The target is mouse C-type lectin domain family 4 member K (langerin): MAGILEMVARGWKYFSGNFYYFSRTPKTWYSAEQFCISRKAHLTSVSSESEQKFLYKAADGIPHWIGLTKAGSEGDWYWVDQTSFNKEQSRRFWIPGEPNNAGNNEHCANIRVSALKSWNDGPCDNTFLFICKRPYVQTTEGTWSHPQFEK

The starting design is a helical minibinder of 94 residues: DPARSRRLKREERDALRRLGAIIARTRAAVIARNGPGSPRTRRVEAILAHAGYLASRLVAEVDALGDDDDAVERLVDILENMIDVLEQLYERVR

In silico complex, binder last:
Amino acid sequence: MAGILEMVARGWKYFSGNFYYFSRTPKTWYSAEQFCISRKAHLTSVSSESEQKFLYKAADGIPHWIGLTKAGSEGDWYWVDQTSFNKEQSRRFWIPGEPNNAGNNEHCANIRVSALKSWNDGPCDNTFLFICKRPYVQTTEGTWSHPQFEK
Amino acid sequence: DPARSRRLKREERDALRRLGAIIARTRAAVIARNGPGSPRTRRVEAILAHAGYLASRLVAEVDALGDDDDAVERLVDILENMIDVLEQLYERVR
């Protein structure tokens, strides 16, 4: 708990076992990921509807890069933090008609609107605000666990 | 912008009041449930004291910067996030 308060005091939001940093300065997708790495984080993945809802509400309708990208025009989408990407489960998060792969130049994804269906693909060289995600690591020895308030 | 500055200062005052309230409610709840001086009560009281310390330090840092609107806005965001975390603690201890 004290470690959670320390991260929050440094400007991170806490949600469901992870810390999230919502940037105040836009960057290209790659520069944003480099920034996140410098803070021991990655551009955020999305693993659940509740996480998606937290993210798009906090983003408040302003485009933010997320950690979804593909290697070249023919590559599959993946999370840069190596969370497994489920294409079928993720369809509920794309804006209708996205990703359209038109032009073969849109290899990075952002949360664009404040809605469940909010992901848009775009050129990775565009500059947007961005969201870093870092898991909470309990300071006790052993396996990482979900943060709990203990006696 | 004087209107933005007034709004942010109101938000700061409101957030500090709400932070104090959730600290007090959480302390009362853990005492009611576990008794004063119990190990759980002492651990929770230490967490609440730390939150108060961090909030006081952040307010002083913003004051030292002359209370510019961007710094106050960041302070309000942090205070809101601290309140959210302490509300979770309250729900666990009540």

The site centers on the target's N-terminal helix. Met1, Ala2, Ile4, Leu5, Val8 and Ala9 form a nonpolar surface there, bordered by Glu6, Gly11, Lys13, Tyr14 and Arg24. The binder meets it with helices 2 and 3. All structures and binding outcomes described here are computed rather than measured. Each candidate is made from and compared with the baseline, the best design so far.

The first candidate has glutamine in place of Glu73, threonine in place of Arg74 and leucine in place of Asn81, all on helix 3. Glu73 has no lasting target contact, Arg74 lies against the target's like-charged Arg24, and Asn81 grazes target Val8, Trp12 and Lys13. Once these mutations are introduced, the design is predicted to become a much weaker binder. No reliable bound arrangement emerges, so there are no new contacts to explain the loss.

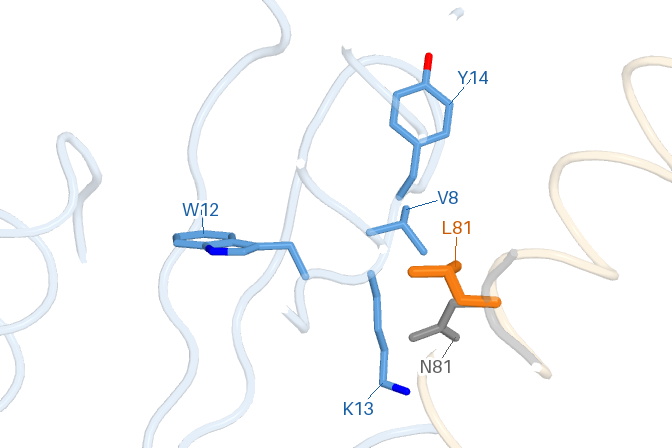
Leucine in place of Asn81, overlaid on the baseline pose near target Val8, Trp12 and Lys13, with the old side chain gray, the new one orange and target residues blue. These views use one predicted model apiece and draw its polar contacts as dashes; the description keeps to bonds found in a majority of the models.

The next candidate puts valine in place of Arg40 and isoleucine in place of both Leu54 and Val85. On helix 2, Arg40 is outside the interface, while Leu54 touches target Leu5, Glu6 and Ala9. On helix 3, Val85 meets target Met1, Ile4 and Leu5. Modelled affinity after these mutations is greatly reduced. Ile85 additionally reaches target Val8, but Ile54 leaves target Glu6, and the binder shifts, parting His50 from target Ala2 and Leu58 from target Ala9. Shape may matter here as much as hydrophobicity.

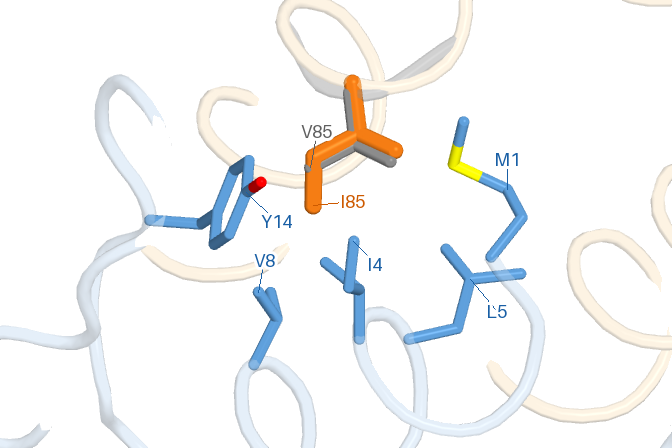
Isoleucine in place of Val85 near target Met1, Ile4, Leu5 and Val8, with the old binder overlaid on the new pose.

Tyrosine in place of Arg74 comes with phenylalanine in place of Leu86 and lysine in place of Arg92. Arg74 adjoins target Arg24, Leu86 touches target Leu5, and Arg92 has no regular partner. Predicted affinity goes down. Tyr74 hydrogen-bonds to the backbone of target Arg10 and Phe86 stays on target Leu5, but the binder moves and Val85 loses that leucine. The larger ring at 86 may crowd its neighbor away.

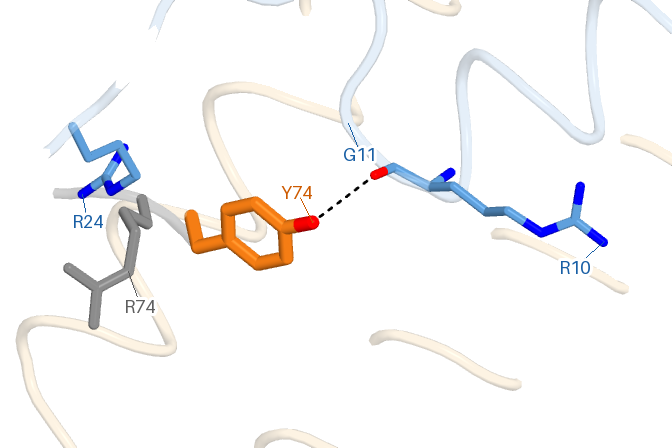
Tyrosine in place of Arg74, with target Arg10, Gly11 and Arg24.

Another candidate carries tyrosine in place of His50 and valine in place of Asp84. His50, on helix 2, rests on target Ala2 and hydrogen-bonds to target Glu6; Asp84 makes no persistent contact. With these mutations, the design is predicted to become a tighter binder, and it is the new baseline. Tyr50 preserves the histidine's interactions, and Val84 stays off the target. Binder Ala51 now meets target Leu5, while Leu54 releases target Glu6. The larger ring may seat helix 2 better, though the two mutations' effects cannot be separated.

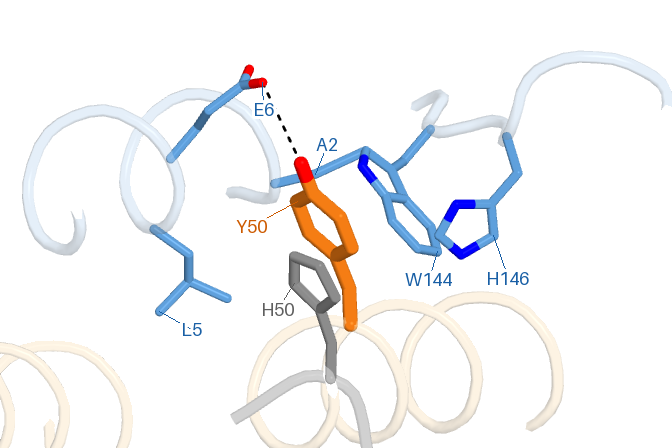
Tyrosine in place of His50, with target Ala2, Leu5 and Glu6.

This baseline receives leucine in place of Ala46, alanine in place of Val85 and tryptophan in place of Gln88. Ala46 is clear of the target, Val85 sits among target Met1, Ile4 and Leu5, and Gln88 skims target Tyr14. Computed affinity afterward is sharply reduced. Ala85 scarcely reaches the valine's partners, neither Leu46 nor Trp88 finds a stable contact, and the binder shifts, drawing Ile78 off target Gly11. Loss of the valine's nonpolar packing is a likely cause.

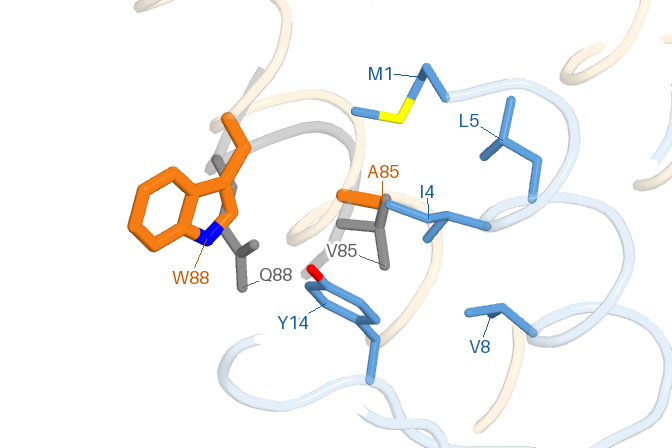
Alanine in place of Val85 and tryptophan in place of Gln88, with target Met1, Ile4, Leu5 and Tyr14.

Arginine in place of Leu54 is combined with threonine in place of Leu86 and methionine in place of Arg92. Both leucines touch target Leu5, Leu54 also covers target Ala9, and Arg92 brushes target Met1. Predicted affinity for this candidate falls. Arg54 forms a salt bridge with target Glu6 but leaves target Leu5, which Thr86 hardly reaches. Binder Tyr50 moves from target Ala2 to Leu5. The new charge pair apparently does not repay the lost leucine packing.

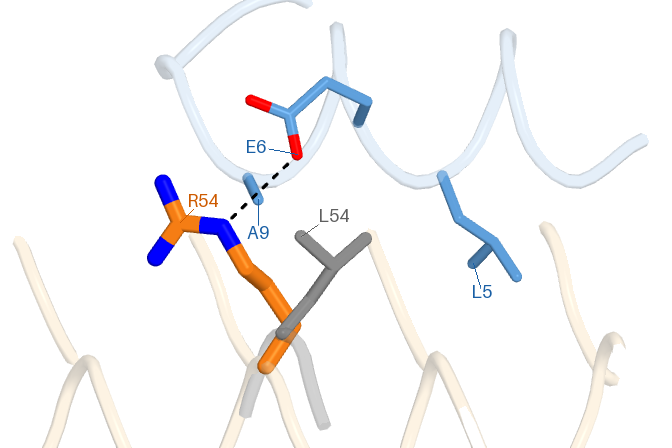
Arginine in place of Leu54, with target Leu5, Glu6 and Ala9.

The next mutations are methionine in place of Leu54, histidine in place of Asn81 and alanine in place of Val85. In the baseline, Leu54 spans target Leu5 and Ala9, Asn81 hydrogen-bonds to target Lys13, and Val85 contacts target Met1, Ile4 and Leu5. Once they are replaced, the design is expected to bind far more weakly. It has no dependable placement on the target, perhaps because both contact helices are disturbed at once.

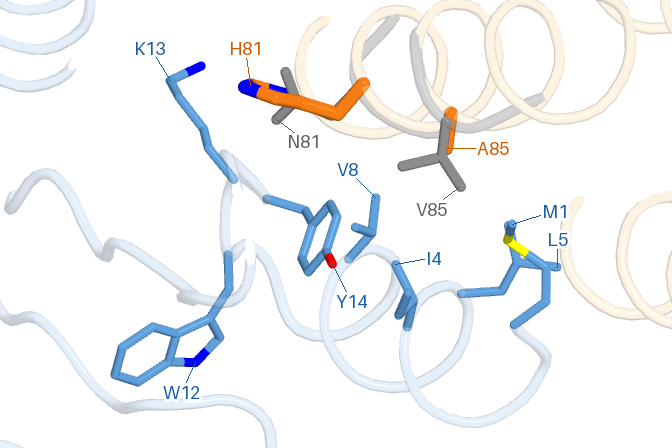
Alanine in place of Val85 and histidine in place of Asn81, overlaid on the baseline pose near target Met1, Ile4, Leu5 and Lys13.

Arginine in place of Leu54 returns, now with phenylalanine in place of Arg74 and asparagine in place of Arg92. Leu54 lies on target Leu5 and Ala9, Arg74 on target Arg24, and Arg92 lightly on target Met1. Modelled affinity after these mutations is reduced. Arg54 again trades target Leu5 for a salt bridge to Glu6, Phe74 settles on target Gly11, and Ala51 loses target Leu5 as the binder shifts. This again suggests that position 54 serves better as a nonpolar contact.

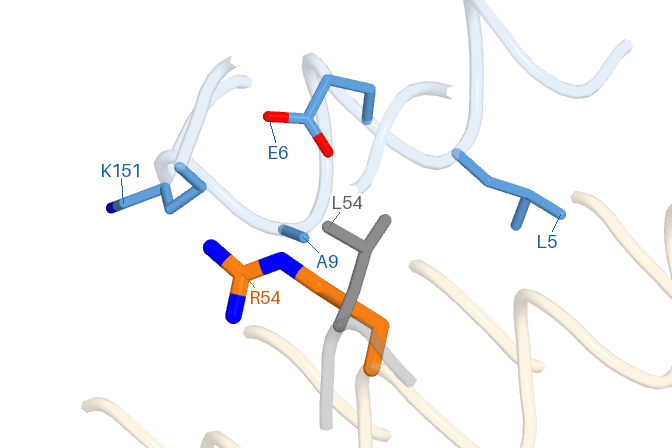
Arginine in place of Leu54, with target Leu5, Glu6, Ala9 and Lys151.

A further candidate has valine in place of both Leu54 and Ile78, and glutamate in place of Asp77. Leu54 covers target Leu5 and Ala9, Ile78 covers target Ala9 and Gly11, and Asp77 forms a salt bridge with target Lys13. Predicted affinity drops steeply. In the shifted complex, Val54 loses target Leu5 and meets target Pro147, Val78 makes only glancing contact, and Glu77 pairs with target Arg24 instead. Each mutation conserves chemistry while changing size by one carbon, which suggests that reach matters.

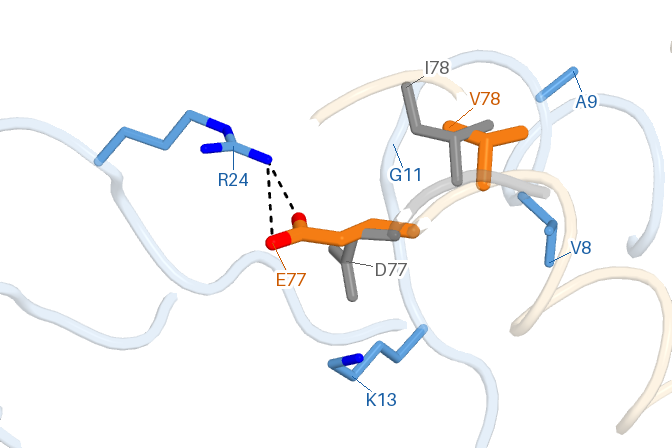
Valine in place of Ile78 and glutamate in place of Asp77, with target Ala9, Gly11, Lys13 and Arg24.

Glutamine in place of Arg43 accompanies tryptophan in place of Ile78. Arg43, on helix 2, is outside the interface, whereas Ile78 fits against target Ala9 and Gly11. With this pair introduced, the design becomes a much weaker binder in the prediction. No convincing complex forms. Alanine and glycine let a partner approach close to the target's backbone, and a bulky indole may prevent that approach.

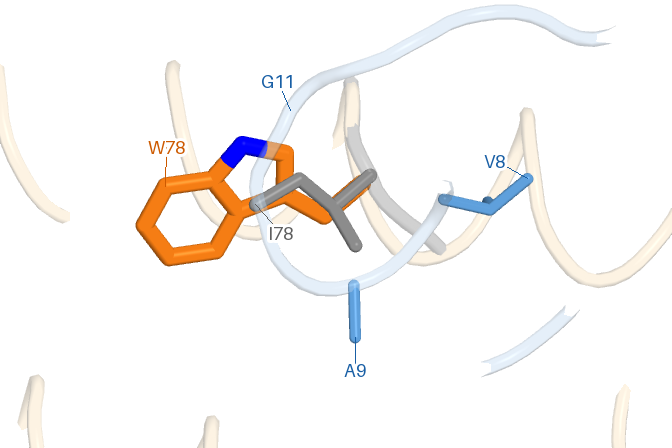
Tryptophan in place of Ile78, with target Val8, Ala9 and Gly11.

The same positions next take lysine in place of Arg43, which has no target partner, and alanine in place of Ile78, the cover for target Ala9 and Gly11. Computed affinity after the change is reduced. Lys43 remains unengaged and Ala78 only grazes target Val8 and Ala9, although binder Asn81 now leans on that valine. A methyl group is probably too small to fill the isoleucine's space.

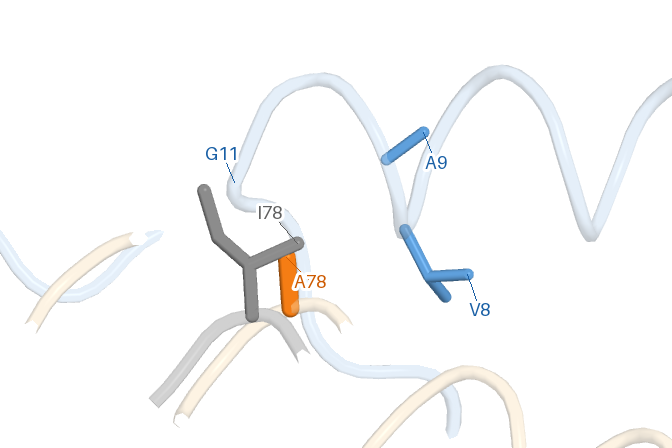
Alanine in place of Ile78, with target Val8, Ala9 and Gly11.

On helix 2, lysine in place of Ile47 is paired with serine in place of Leu54. Ile47 touches target Met1, and Leu54 touches target Leu5 and Ala9. Predicted affinity goes far down, and the binder cannot be placed with confidence. Both mutations offer polar groups to a nonpolar surface, where they would probably shed water without finding compensating partners.

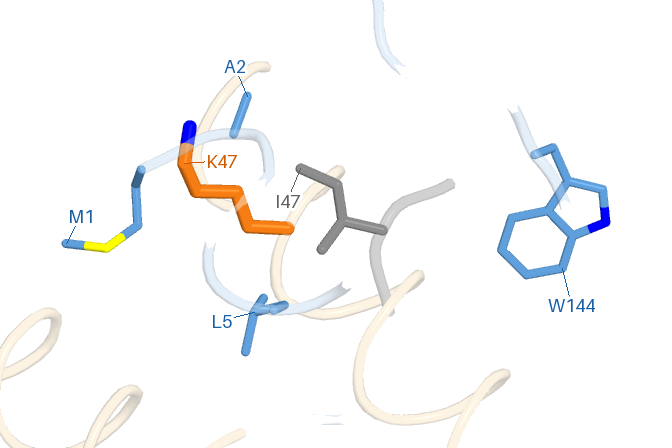
Lysine in place of Ile47, with target Met1, Ala2 and Leu5.

Another candidate brings lysine in place of Tyr50, glutamate in place of Ala51 and glutamine in place of Arg74. Tyr50 touches target Ala2 and hydrogen-bonds to target Glu6, Ala51 meets target Leu5, and Arg74 flanks target Arg24. Once these mutations are made, the design is predicted to bind much more weakly. No trustworthy complex is found. Placing a carboxylate against the target's leucine is a plausible penalty, as is removing the aromatic ring.

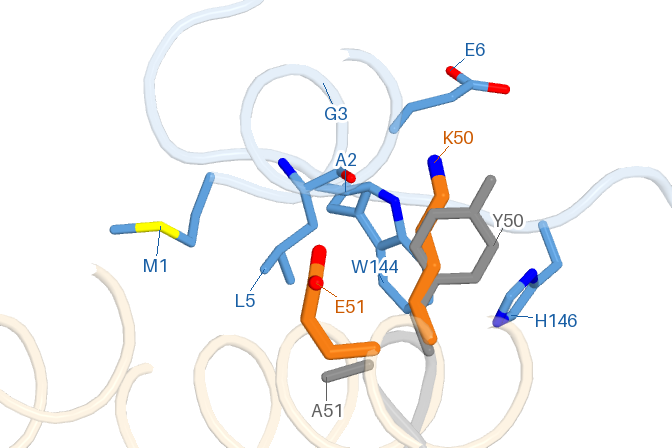
Lysine in place of Tyr50 and glutamate in place of Ala51, overlaid on the baseline pose near target Ala2, Leu5 and Glu6.

Phenylalanine in place of Tyr50 comes with alanine in place of Leu54. The tyrosine contacts target Ala2 and hydrogen-bonds to target Glu6, and the leucine lies across target Leu5 and Ala9. Expected affinity afterward is lower. Phe50 touches target Leu5 and Glu6 without the hydrogen bond, and Ala54 hardly reaches target Ala9. Binder Ala51 and Leu58 also lose their contacts, suggesting that helix 2 loosens over several turns.

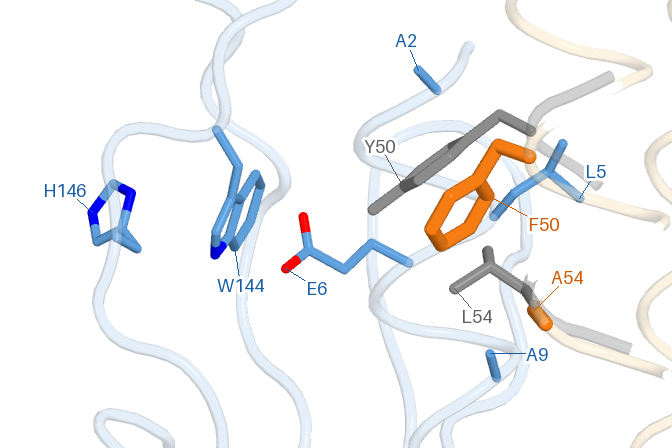
Phenylalanine in place of Tyr50 and alanine in place of Leu54, with target Ala2, Leu5, Glu6 and Ala9.

The next candidate has lysine in place of Ile23, isoleucine in place of Thr26 and leucine in place of Gln88. The first two sit on helix 1 without engaging the target, while Gln88, on helix 3, just brushes target Tyr14. Predicted affinity goes up, and all three mutations enter the baseline. Leu88 now rests against target Tyr14, whose ring suits a nonpolar partner, while Lys23 and Ile26 remain outside the interface. The added packing is a likely explanation, although helix 1 may contribute indirectly.

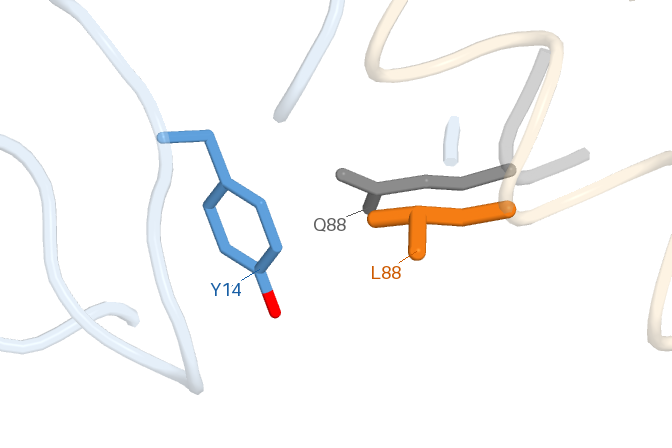
Leucine in place of Gln88, with target Tyr14.

That baseline takes methionine in place of Arg74 and valine in place of Leu88, residues that touch target Arg24 and Tyr14 respectively. With these mutations, the design is predicted to become a weaker binder. Met74 stays against target Arg24 without the like charge, and binder Asp77 gains a salt bridge to that arginine, but Val88 falls short of target Tyr14. The lost packing seems to outweigh any electrostatic benefit.

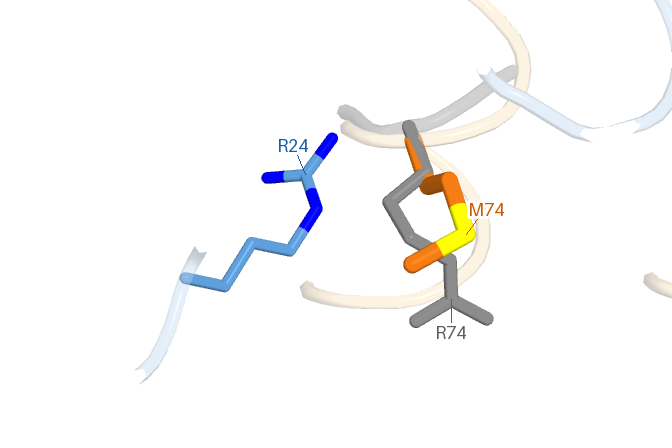
Methionine in place of Arg74, with target Arg24.

The best design overall is therefore the baseline carrying Lys23, Ile26, Tyr50, Val84 and Leu88, whose interface is predicted with confidence: DPARSRRLKREERDALRRLGAIKARIRAAVIARNGPGSPRTRRVEAILAYAGYLASRLVAEVDALGDDDDAVERLVDILENMIVVLELLYERVR

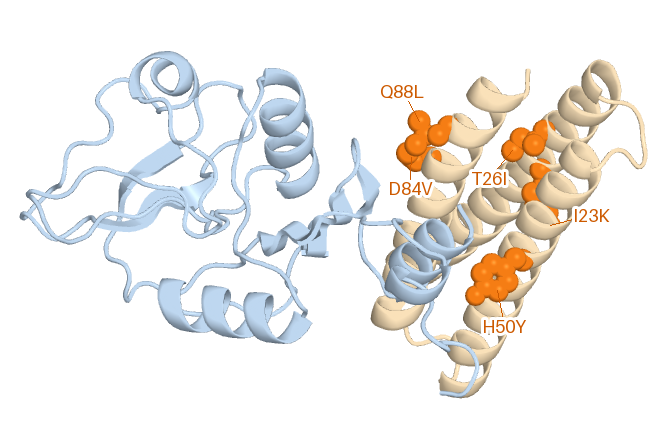
The final complex, with the target pale blue, the binder pale orange and side chains that differ from the start as orange spheres.

The predictions favor a closely fitted nonpolar face against the target's N-terminal helix, though every candidate combines mutations and single-position preferences remain inferences. On binder helix 2, Ile47 covers target Met1, the small Ala51 meets target Leu5, Leu54 spans target Leu5 and Ala9, and Leu58 adjoins that alanine. On helix 3, Ile78 fits target Ala9 and Gly11, Met82 meets target Val8, Val85 nests among target Met1, Ile4 and Leu5, and Leu89 also touches target Met1. At the edges, the favored residues are a hydrogen-bonding aromatic at 50 for target Glu6, aspartate at 77 for target Lys13, and a nonpolar side chain of leucine's reach at 88 for target Tyr14.

The predictions disfavor resizing or reshaping binder Leu54, Ile78 and Val85, and placing charged or polar groups at 47, 51, 54 or 86. No candidate replacing binder Arg74 or Asn81 improves, despite the like charge beside the arginine. Above all, they argue against giving up well-fitted nonpolar packing for a new salt bridge or hydrogen bond.